Q: The target is the Ras-binding domain of human phosphatidylinositol 4,5-bisphosphate 3-kinase catalytic subunit delta: NRALLVNVKFEGSEESFTFQVSTKDVPLALMACALRKKATVFRQPLVEQPEDYTLQVNGRHEYLYGSYPLCQFQYICSCLHSGLTPHLTMVH

The starting design is a 65-residue minibinder: SSKKEKAMRKKLRQYAFAFEEGPVRLIMKEAGITKEEFIRILEEHGKEYYTPEEIEEGKRIAREQ

Co-folded model of the target and the binder:
Amino acid sequence: NRALLVNVKFEGSEESFTFQVSTKDVPLALMACALRKKATVFRQPLVEQPEDYTLQVNGRHEYLYGSYPLCQFQYICSCLHSGLTPHLTMVH
Amino acid sequence: SSKKEKAMRKKLRQYAFAFEEGPVRLIMKEAGITKEEFIRILEEHGKEYYTPEEIEEGKRIAREQ
């Protein structure tokens, strides 16, 4: 298990959020945290579900699907190896 | 508000789970504030960025630094 900082933005927004997660966390858990943060910051009701979104690697046709731990995705592994923060987008 | 307070509030907006030890330490370091200043600013302005439960956890983590 390893702590990881990830940057997540919502499609159409320039504002991004930074999360500390475990490499054993799944994408749906990260997406739930992102939706909660968005709702709080923008004073919106939390009515959206993680399942209504996909999580896309910024600038690529690559998506983090399913219930696999983040450490199983090639992009995440590459970022960890390189000491880089993954940059992801919530796409509706 | 002060320059340090403005810097901290910007970080509170950015970090999604400030209540993990890592983000709390990063916010204090990047804003150049003490844990006492962190707690005070979180009490005064934290609800703009976090739930009440998150605010109380962030204060607990900061006290342990």

What does the site look like?

A: A target strand carries Phe17, Thr18, Phe19, Gln20 and Val21, flanked by loops bearing Glu15 and Asp25. Beside it, a helix presents Cys33, Arg36, Lys37, Thr40 and Val41. All structures and binding effects here are computed, not measured.

Q: Binder Glu20, in a loop, grazes target Gln20. After Glu20Gln, does binding go down?

A: No, predicted binding stays about level. The glutamine rests against target Gln20, and binder Tyr50 replaces Tyr49 in hydrogen bonding to target Lys37. Removing the charge seems to offer little, so the start remains the working design.

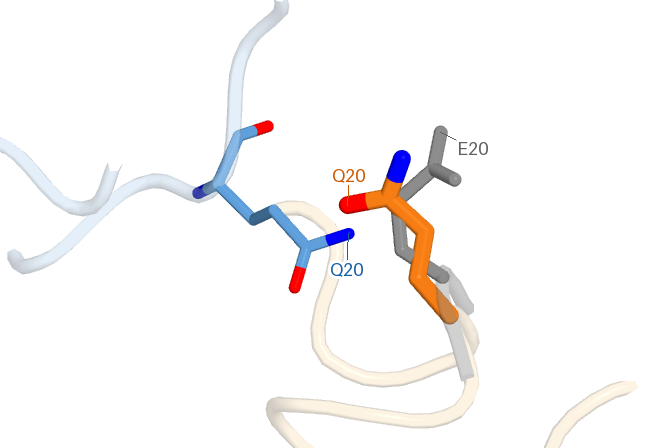
Glu20Gln beside target Gln20, with the old side chain gray, the new one orange and the target blue. Throughout, dashed lines are the polar contacts of just the one model drawn; the text follows the consensus of the predictions, so the two can differ.

Q: In that loop, Ala16 pairs its backbone with target Thr18 and touches Phe19 and Lys37, while binder Phe17 lies against target Phe19 and Val21. Would Ala16Leu with Phe17Met be a step backward?

A: Yes, predicted binding worsens sharply, and the pair is dropped. No reliable binding arrangement emerges. Leucine may crowd the backbone pairing, or the aromatic ring may be missed.

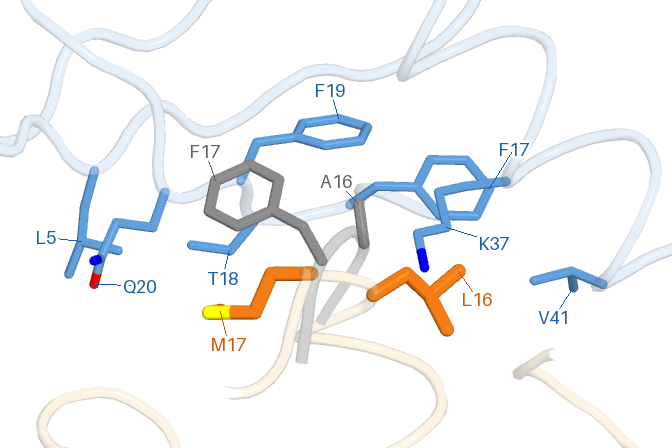
Ala16Leu and Phe17Met among target residues including Thr18, Phe19 and Lys37.

Q: Gln14, in the binder's first helix, pairs backbones with target Thr18 and also hydrogen bonds to it. How does Gln14His stack up against the working design?

A: Ahead of it in predicted binding, so His14 is kept. It preserves those bonds, adds one to the backbone of target Ser16, and lies against target Phe17 and Thr18. A ring that both packs and hydrogen bonds probably suits this strand, even though binder Tyr49 loses its bond to target Lys37.

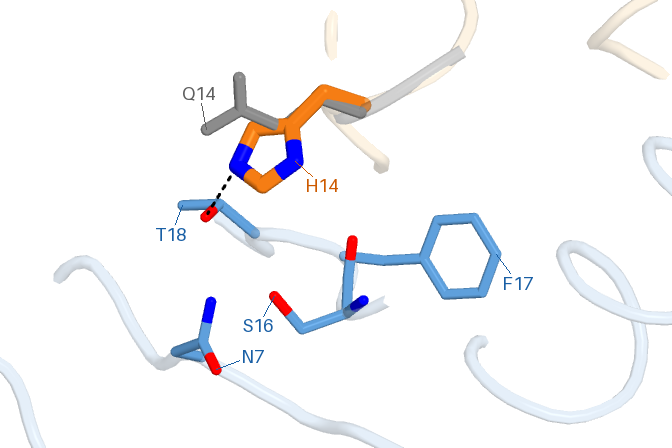
Gln14His with target Asn7, Ser16, Phe17 and Thr18.

Q: Binder Arg13 forms a salt bridge with target Glu15 and contacts Lys37 and Val41. Binder Lys47, in the third helix, and Tyr50, in the following loop, skim target Thr40, with Tyr50 also near Lys37. If I introduce Arg13Trp, Lys47Asn and Tyr50Leu, does binding go down?

A: Yes, it is predicted to drop steeply, and none is kept. The binder's placement becomes uncertain. Losing the salt bridge is a plausible cause, but the substitutions cannot be separated here.

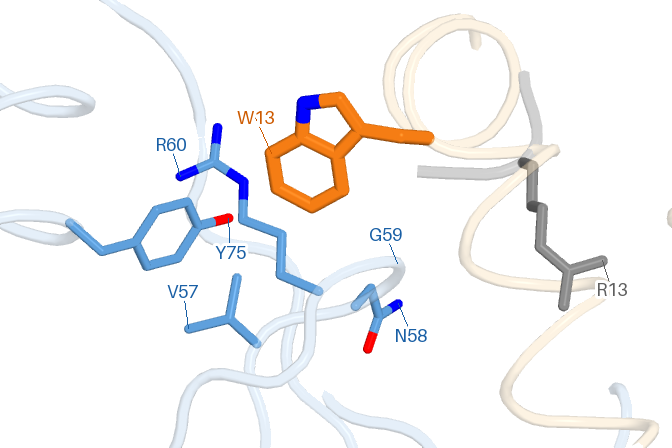
Arg13Trp, with the old binder overlaid on the new pose, near target Val57, Asn58, Arg60 and Tyr75.

Q: Binder loop residue Tyr15 touches target Thr18 and has a backbone hydrogen bond with Lys37. Which way does Tyr15Trp shift affinity?

A: Neither way; predicted affinity is about unchanged, and Tyr15 stays. Tryptophan retains those contacts and reaches target Leu5, but the extra surface apparently adds little.

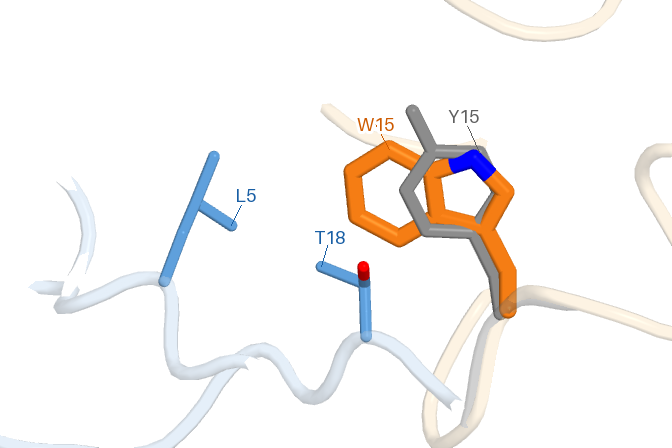
Tyr15Trp with target Leu5 and Thr18.

Q: Binder Lys10, in the first helix, has no lasting target contact, and Glu20 brushes target Gln20. If built, would a variant with Lys10Glu and Glu20Asn beat the working design?

A: Probably not; it is predicted to fall short and is set aside. Asn20 hydrogen bonds to target Gln20. Among other shifts, binder Arg13 loses its bond to target Lys37, and binder Phe17 leaves target Phe19. Those losses or the charge reversal might outweigh the gain.

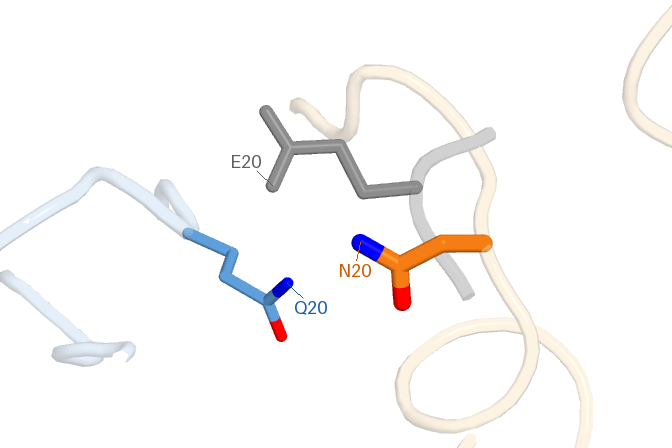
Glu20Asn beside target Gln20.

Q: Binder Phe17 nestles against target Phe19, Gln20, Val21 and Cys33. After Phe17Arg alone, does binding go down?

A: Yes, far down in the prediction, so phenylalanine stays. No dependable complex emerges, probably because this largely nonpolar patch accommodates a charged side chain poorly.

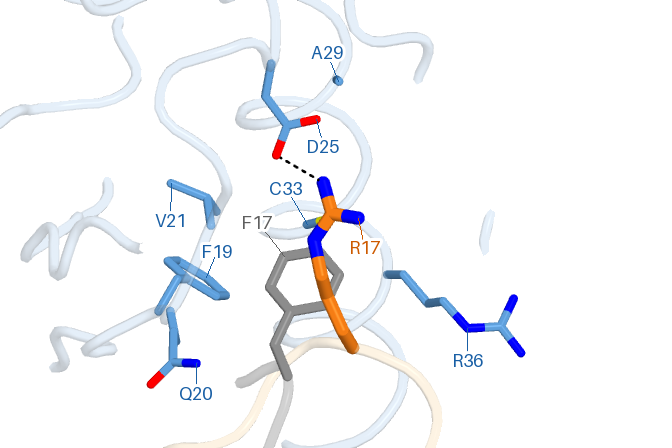
Phe17Arg among target residues including Phe19, Val21, Cys33 and Arg36.

Q: Binder Glu20 still grazes target Gln20, while Lys29 in the second helix and Ile33 in a loop lack stable target contacts. Would Glu20Asn, Lys29Glu and Ile33Val be a step backward?

A: No, a predicted step forward, and all three join the working design. Asn20 packs against target Gln20 and hydrogen bonds to it, including to its backbone, while binder Leu26 reaches target Leu5. The short amide may fit well, but it also appears in the unfavorable Lys10Glu variant, so it cannot take the credit alone.

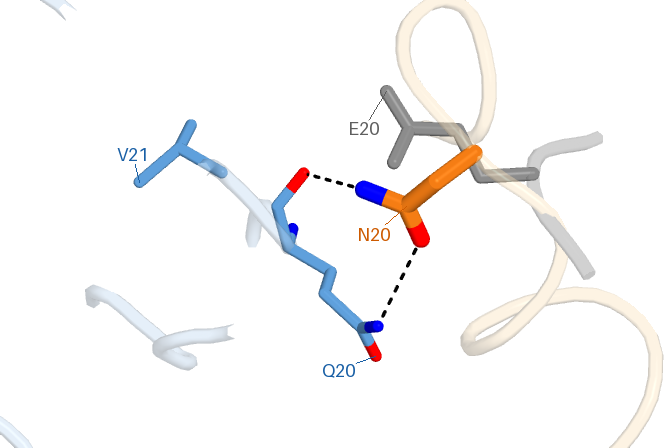
Glu20Asn with target Gln20 and Val21.

Q: Binder Tyr50 only skims target Lys37 and Thr40. How does Tyr50Trp compare with the working design?

A: It comes out ahead in computed binding and is carried forward. Tryptophan touches the same residues just as lightly. Binder Ala16 regains packing against target Lys37, lost in the previous variant, but the contacts at position 50 do not explain the gain.

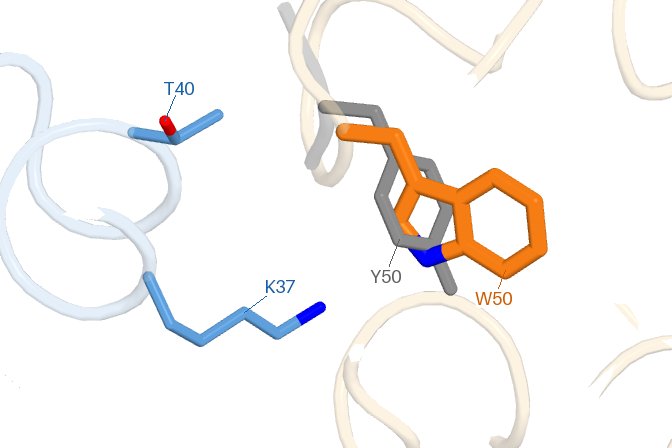
Tyr50Trp with target Lys37 and Thr40.

Q: Binder Lys3, in the first helix, makes no regular target contact, and loop residue Gly22 brushes target Gln20. Which way do Lys3Glu and Gly22Asn move affinity?

A: Upward; predicted affinity rises slightly, and both are kept. Neither gains a firm contact itself, but binder Asn20 now hydrogen bonds to target Asp25, and binder Glu21 settles against target Gln20 and Val21. A small adjustment of the loop may be responsible.

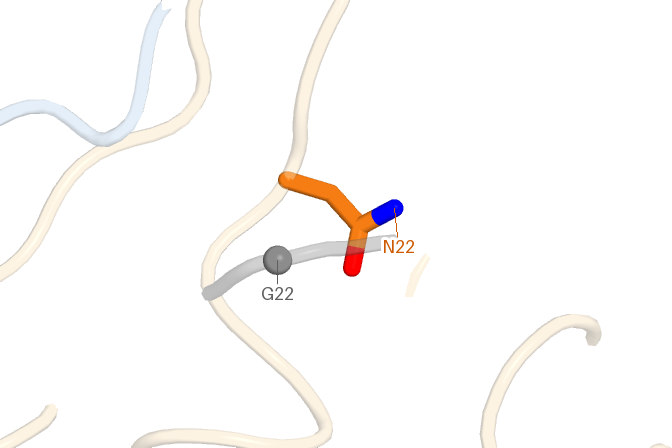
Gly22Asn, with the old binder overlaid on the new pose and no target residue close enough to draw.

Q: Binder His14 engages target Ser16, Phe17 and Thr18. Binder Phe17 now only grazes target Phe19 and Cys33, and binder Glu21 lies against target Gln20 and Val21. Would a variant with His14Gln, Phe17Glu and Glu21Phe beat the working design?

A: Probably not; it is predicted to fall far short and is discarded. Its placement is too uncertain to read contacts from. Charge at position 17 is again a suspect, though either other substitution could contribute.

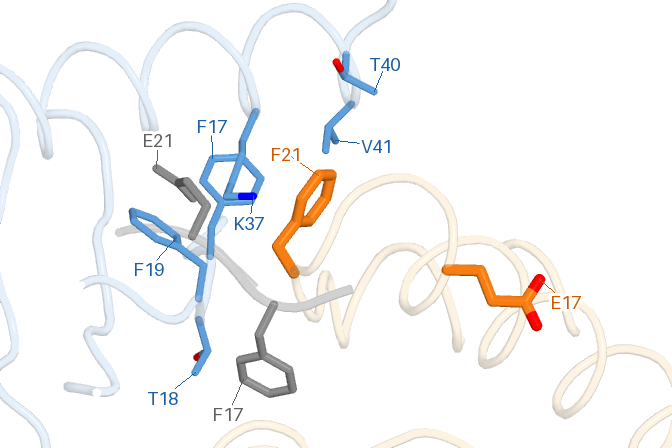
Glu21Phe and Phe17Glu, with the old binder overlaid on the new pose, near target Thr18, Phe19 and Lys37.

Q: What about His14Gln alone, replacing the ring that meets target Ser16, Phe17 and Thr18? Does binding go down?

A: Yes, modelled binding weakens, so His14 stays. Glutamine holds target Thr18 but loses Ser16 and Phe17, and binder Ala16 loses its backbone pairing. This suggests that histidine also helps seat its neighbors.

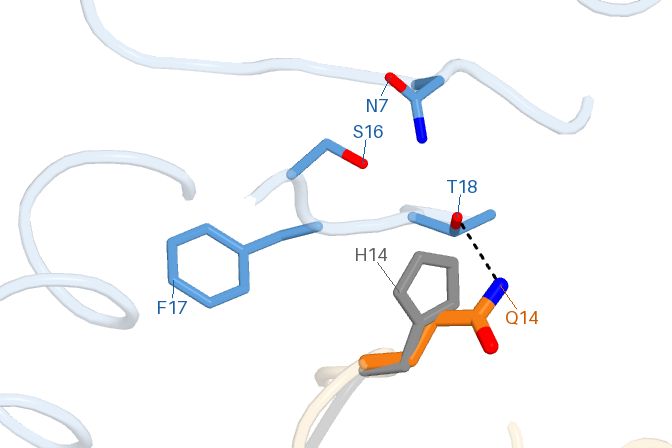
His14Gln with target Asn7, Ser16, Phe17 and Thr18.

Q: Binder Asn20 hydrogen bonds to target Asp25 and rests against it. Would Asn20His be a step backward?

A: No, the prediction is more like standing still, and Asn20 remains. Histidine also bonds to Asp25, so either hydrogen bond donor seems adequate.

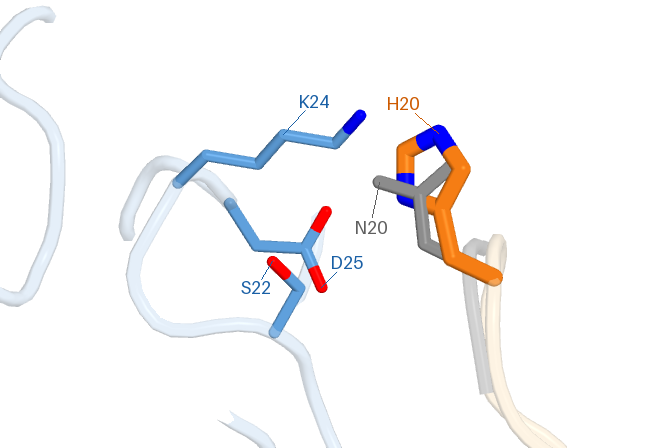
Asn20His with target Ser22, Lys24 and Asp25.

Q: Binder Arg13 has its salt bridge to target Glu15, a backbone hydrogen bond with Lys37 and packing against Val41. How does Arg13Lys stack up?

A: Far behind in predicted binding, so arginine stays. Lysine keeps the Lys37 and Val41 contacts but loses the salt bridge, and a new one between binder Glu48 and target Arg43 does not compensate. Positive charge alone seems insufficient; arginine's longer reach and broad guanidinium group probably matter.

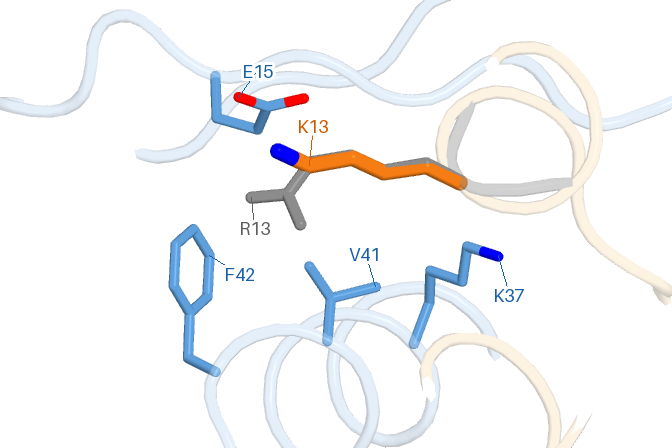
Arg13Lys with target Glu15, Lys37, Val41 and Phe42.

Q: Binder Glu43, in the third helix, has no persistent target contact, and Trp50 lightly touches target Lys37 and Thr40. If I introduce Glu43Asp and Trp50Tyr, does binding go down?

A: No, it is predicted to go up, and both enter the working design. The contacts are essentially unchanged and offer no explanation. Since tryptophan is favored in the earlier comparison, Asp43 may be helping, but no variant isolates it.

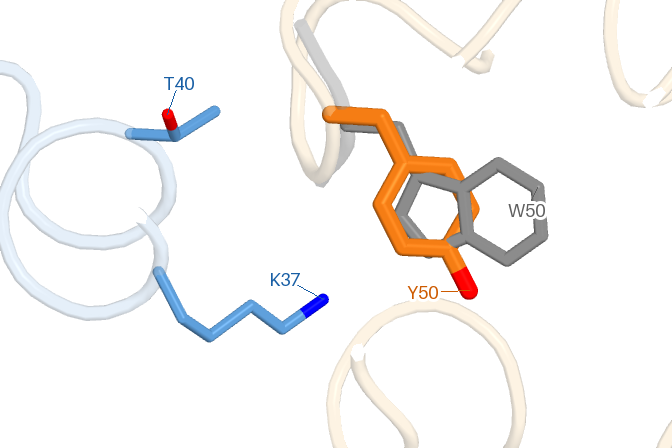
Trp50Tyr with target Lys37 and Thr40.

Q: Binder Phe17 skims target Phe19, Cys33 and Arg36, and Tyr49, in the third helix, has a backbone hydrogen bond with target Lys37. In which direction do Phe17Met and Tyr49Trp shift affinity?

A: Downward; predicted affinity falls greatly, and neither is kept. The binder shifts, leaving Met17 without a lasting contact and Trp49 against target Val41, without the Lys37 bond. Either the lost phenyl ring or the added bulk could unseat it.

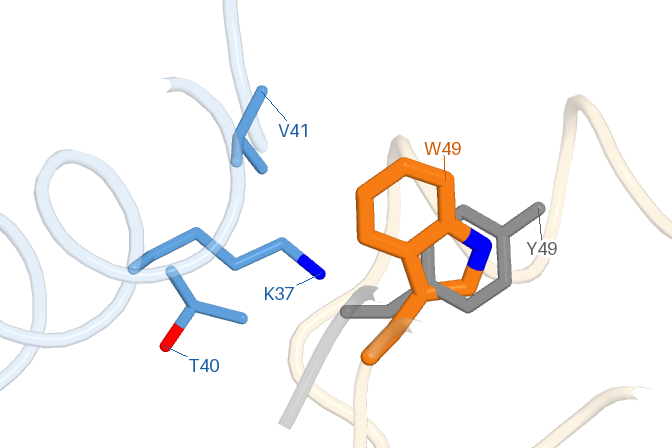
Tyr49Trp with target Lys37, Thr40 and Val41.

Q: Binder His14 still contacts target Ser16, Phe17 and Thr18. If His14Glu were built, would it beat the working design?

A: Probably not; it is expected to bind less well and is not adopted. Glutamate keeps only the backbone pairing with Thr18. Like glutamine, it apparently cannot replace the ring's combination of packing and hydrogen bonding.

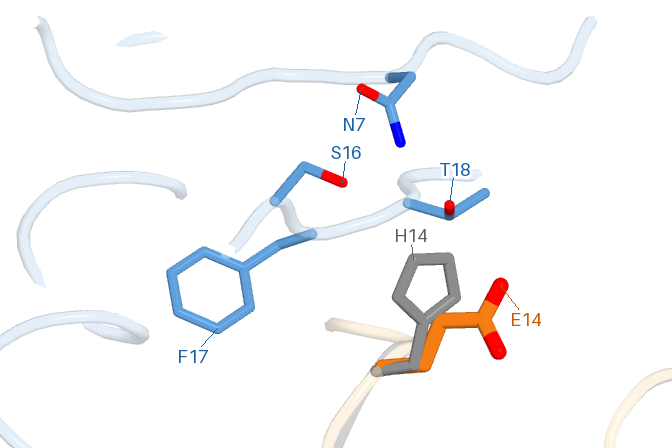
His14Glu with target Asn7, Ser16, Phe17 and Thr18.

Q: Binder Ala16 pairs with target Thr18 and touches Phe19 and Lys37. Binder Tyr49 bonds to that lysine, and Tyr50 brushes it and target Thr40. After Ala16Phe, Tyr49Gln and Tyr50Glu, does binding go down?

A: Yes, predicted binding collapses, and all three are dropped. The binder cannot be placed reliably. As with leucine, bulk at position 16 may obstruct the backbone pairing, though neither substitution appears alone.

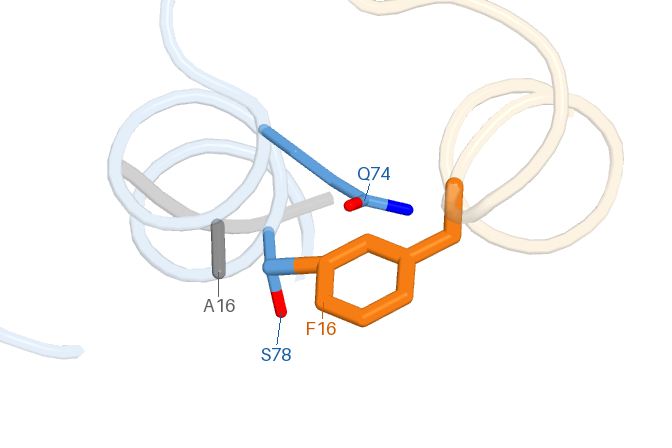
Ala16Phe, with the old binder overlaid on the new pose, near target Gln74 and Ser78.

Q: Which design is best overall?

A: It carries Lys3Glu, Gln14His, Glu20Asn, Gly22Asn, Lys29Glu, Ile33Val and Glu43Asp. It is predicted to bind far better than the start, with a confidently modelled interface: SSEKEKAMRKKLRHYAFAFNENPVRLIMEEAGVTKEEFIRILDEHGKEYYTPEEIEEGKRIAREQ

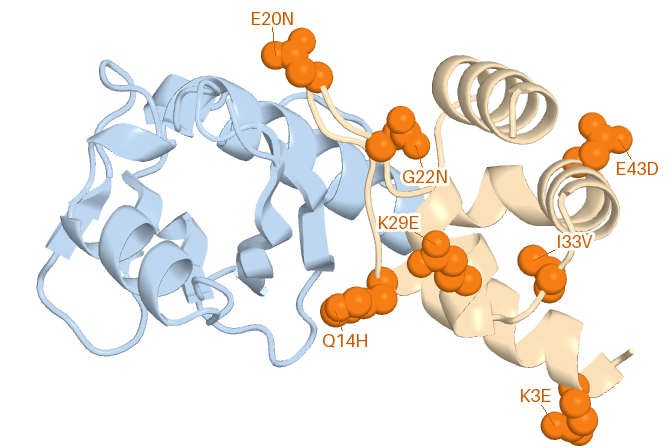
The final complex, with the target pale blue, the binder pale orange and side chains that differ from the start as orange spheres.

Q: What does this target want from a binder?

A: The predictions favor an interface built on binder positions 13 to 17. They prefer arginine at 13 to reach target Glu15, and histidine at 14 to meet target Ser16, Phe17 and Thr18. Position 15 accepts tyrosine or tryptophan, 16 probably needs to stay small for backbone pairing, and 17 does best as phenylalanine, despite its light contacts in later designs.

Around that core, the favored designs place a hydrogen bond donor at 20 near target Asp25, and retain Tyr49 at target Lys37 and Glu54 in a salt bridge with target Arg36. The predictions argue against lysine at 13, glutamine or glutamate at 14, charge at 17 and, less certainly, bulk at 16.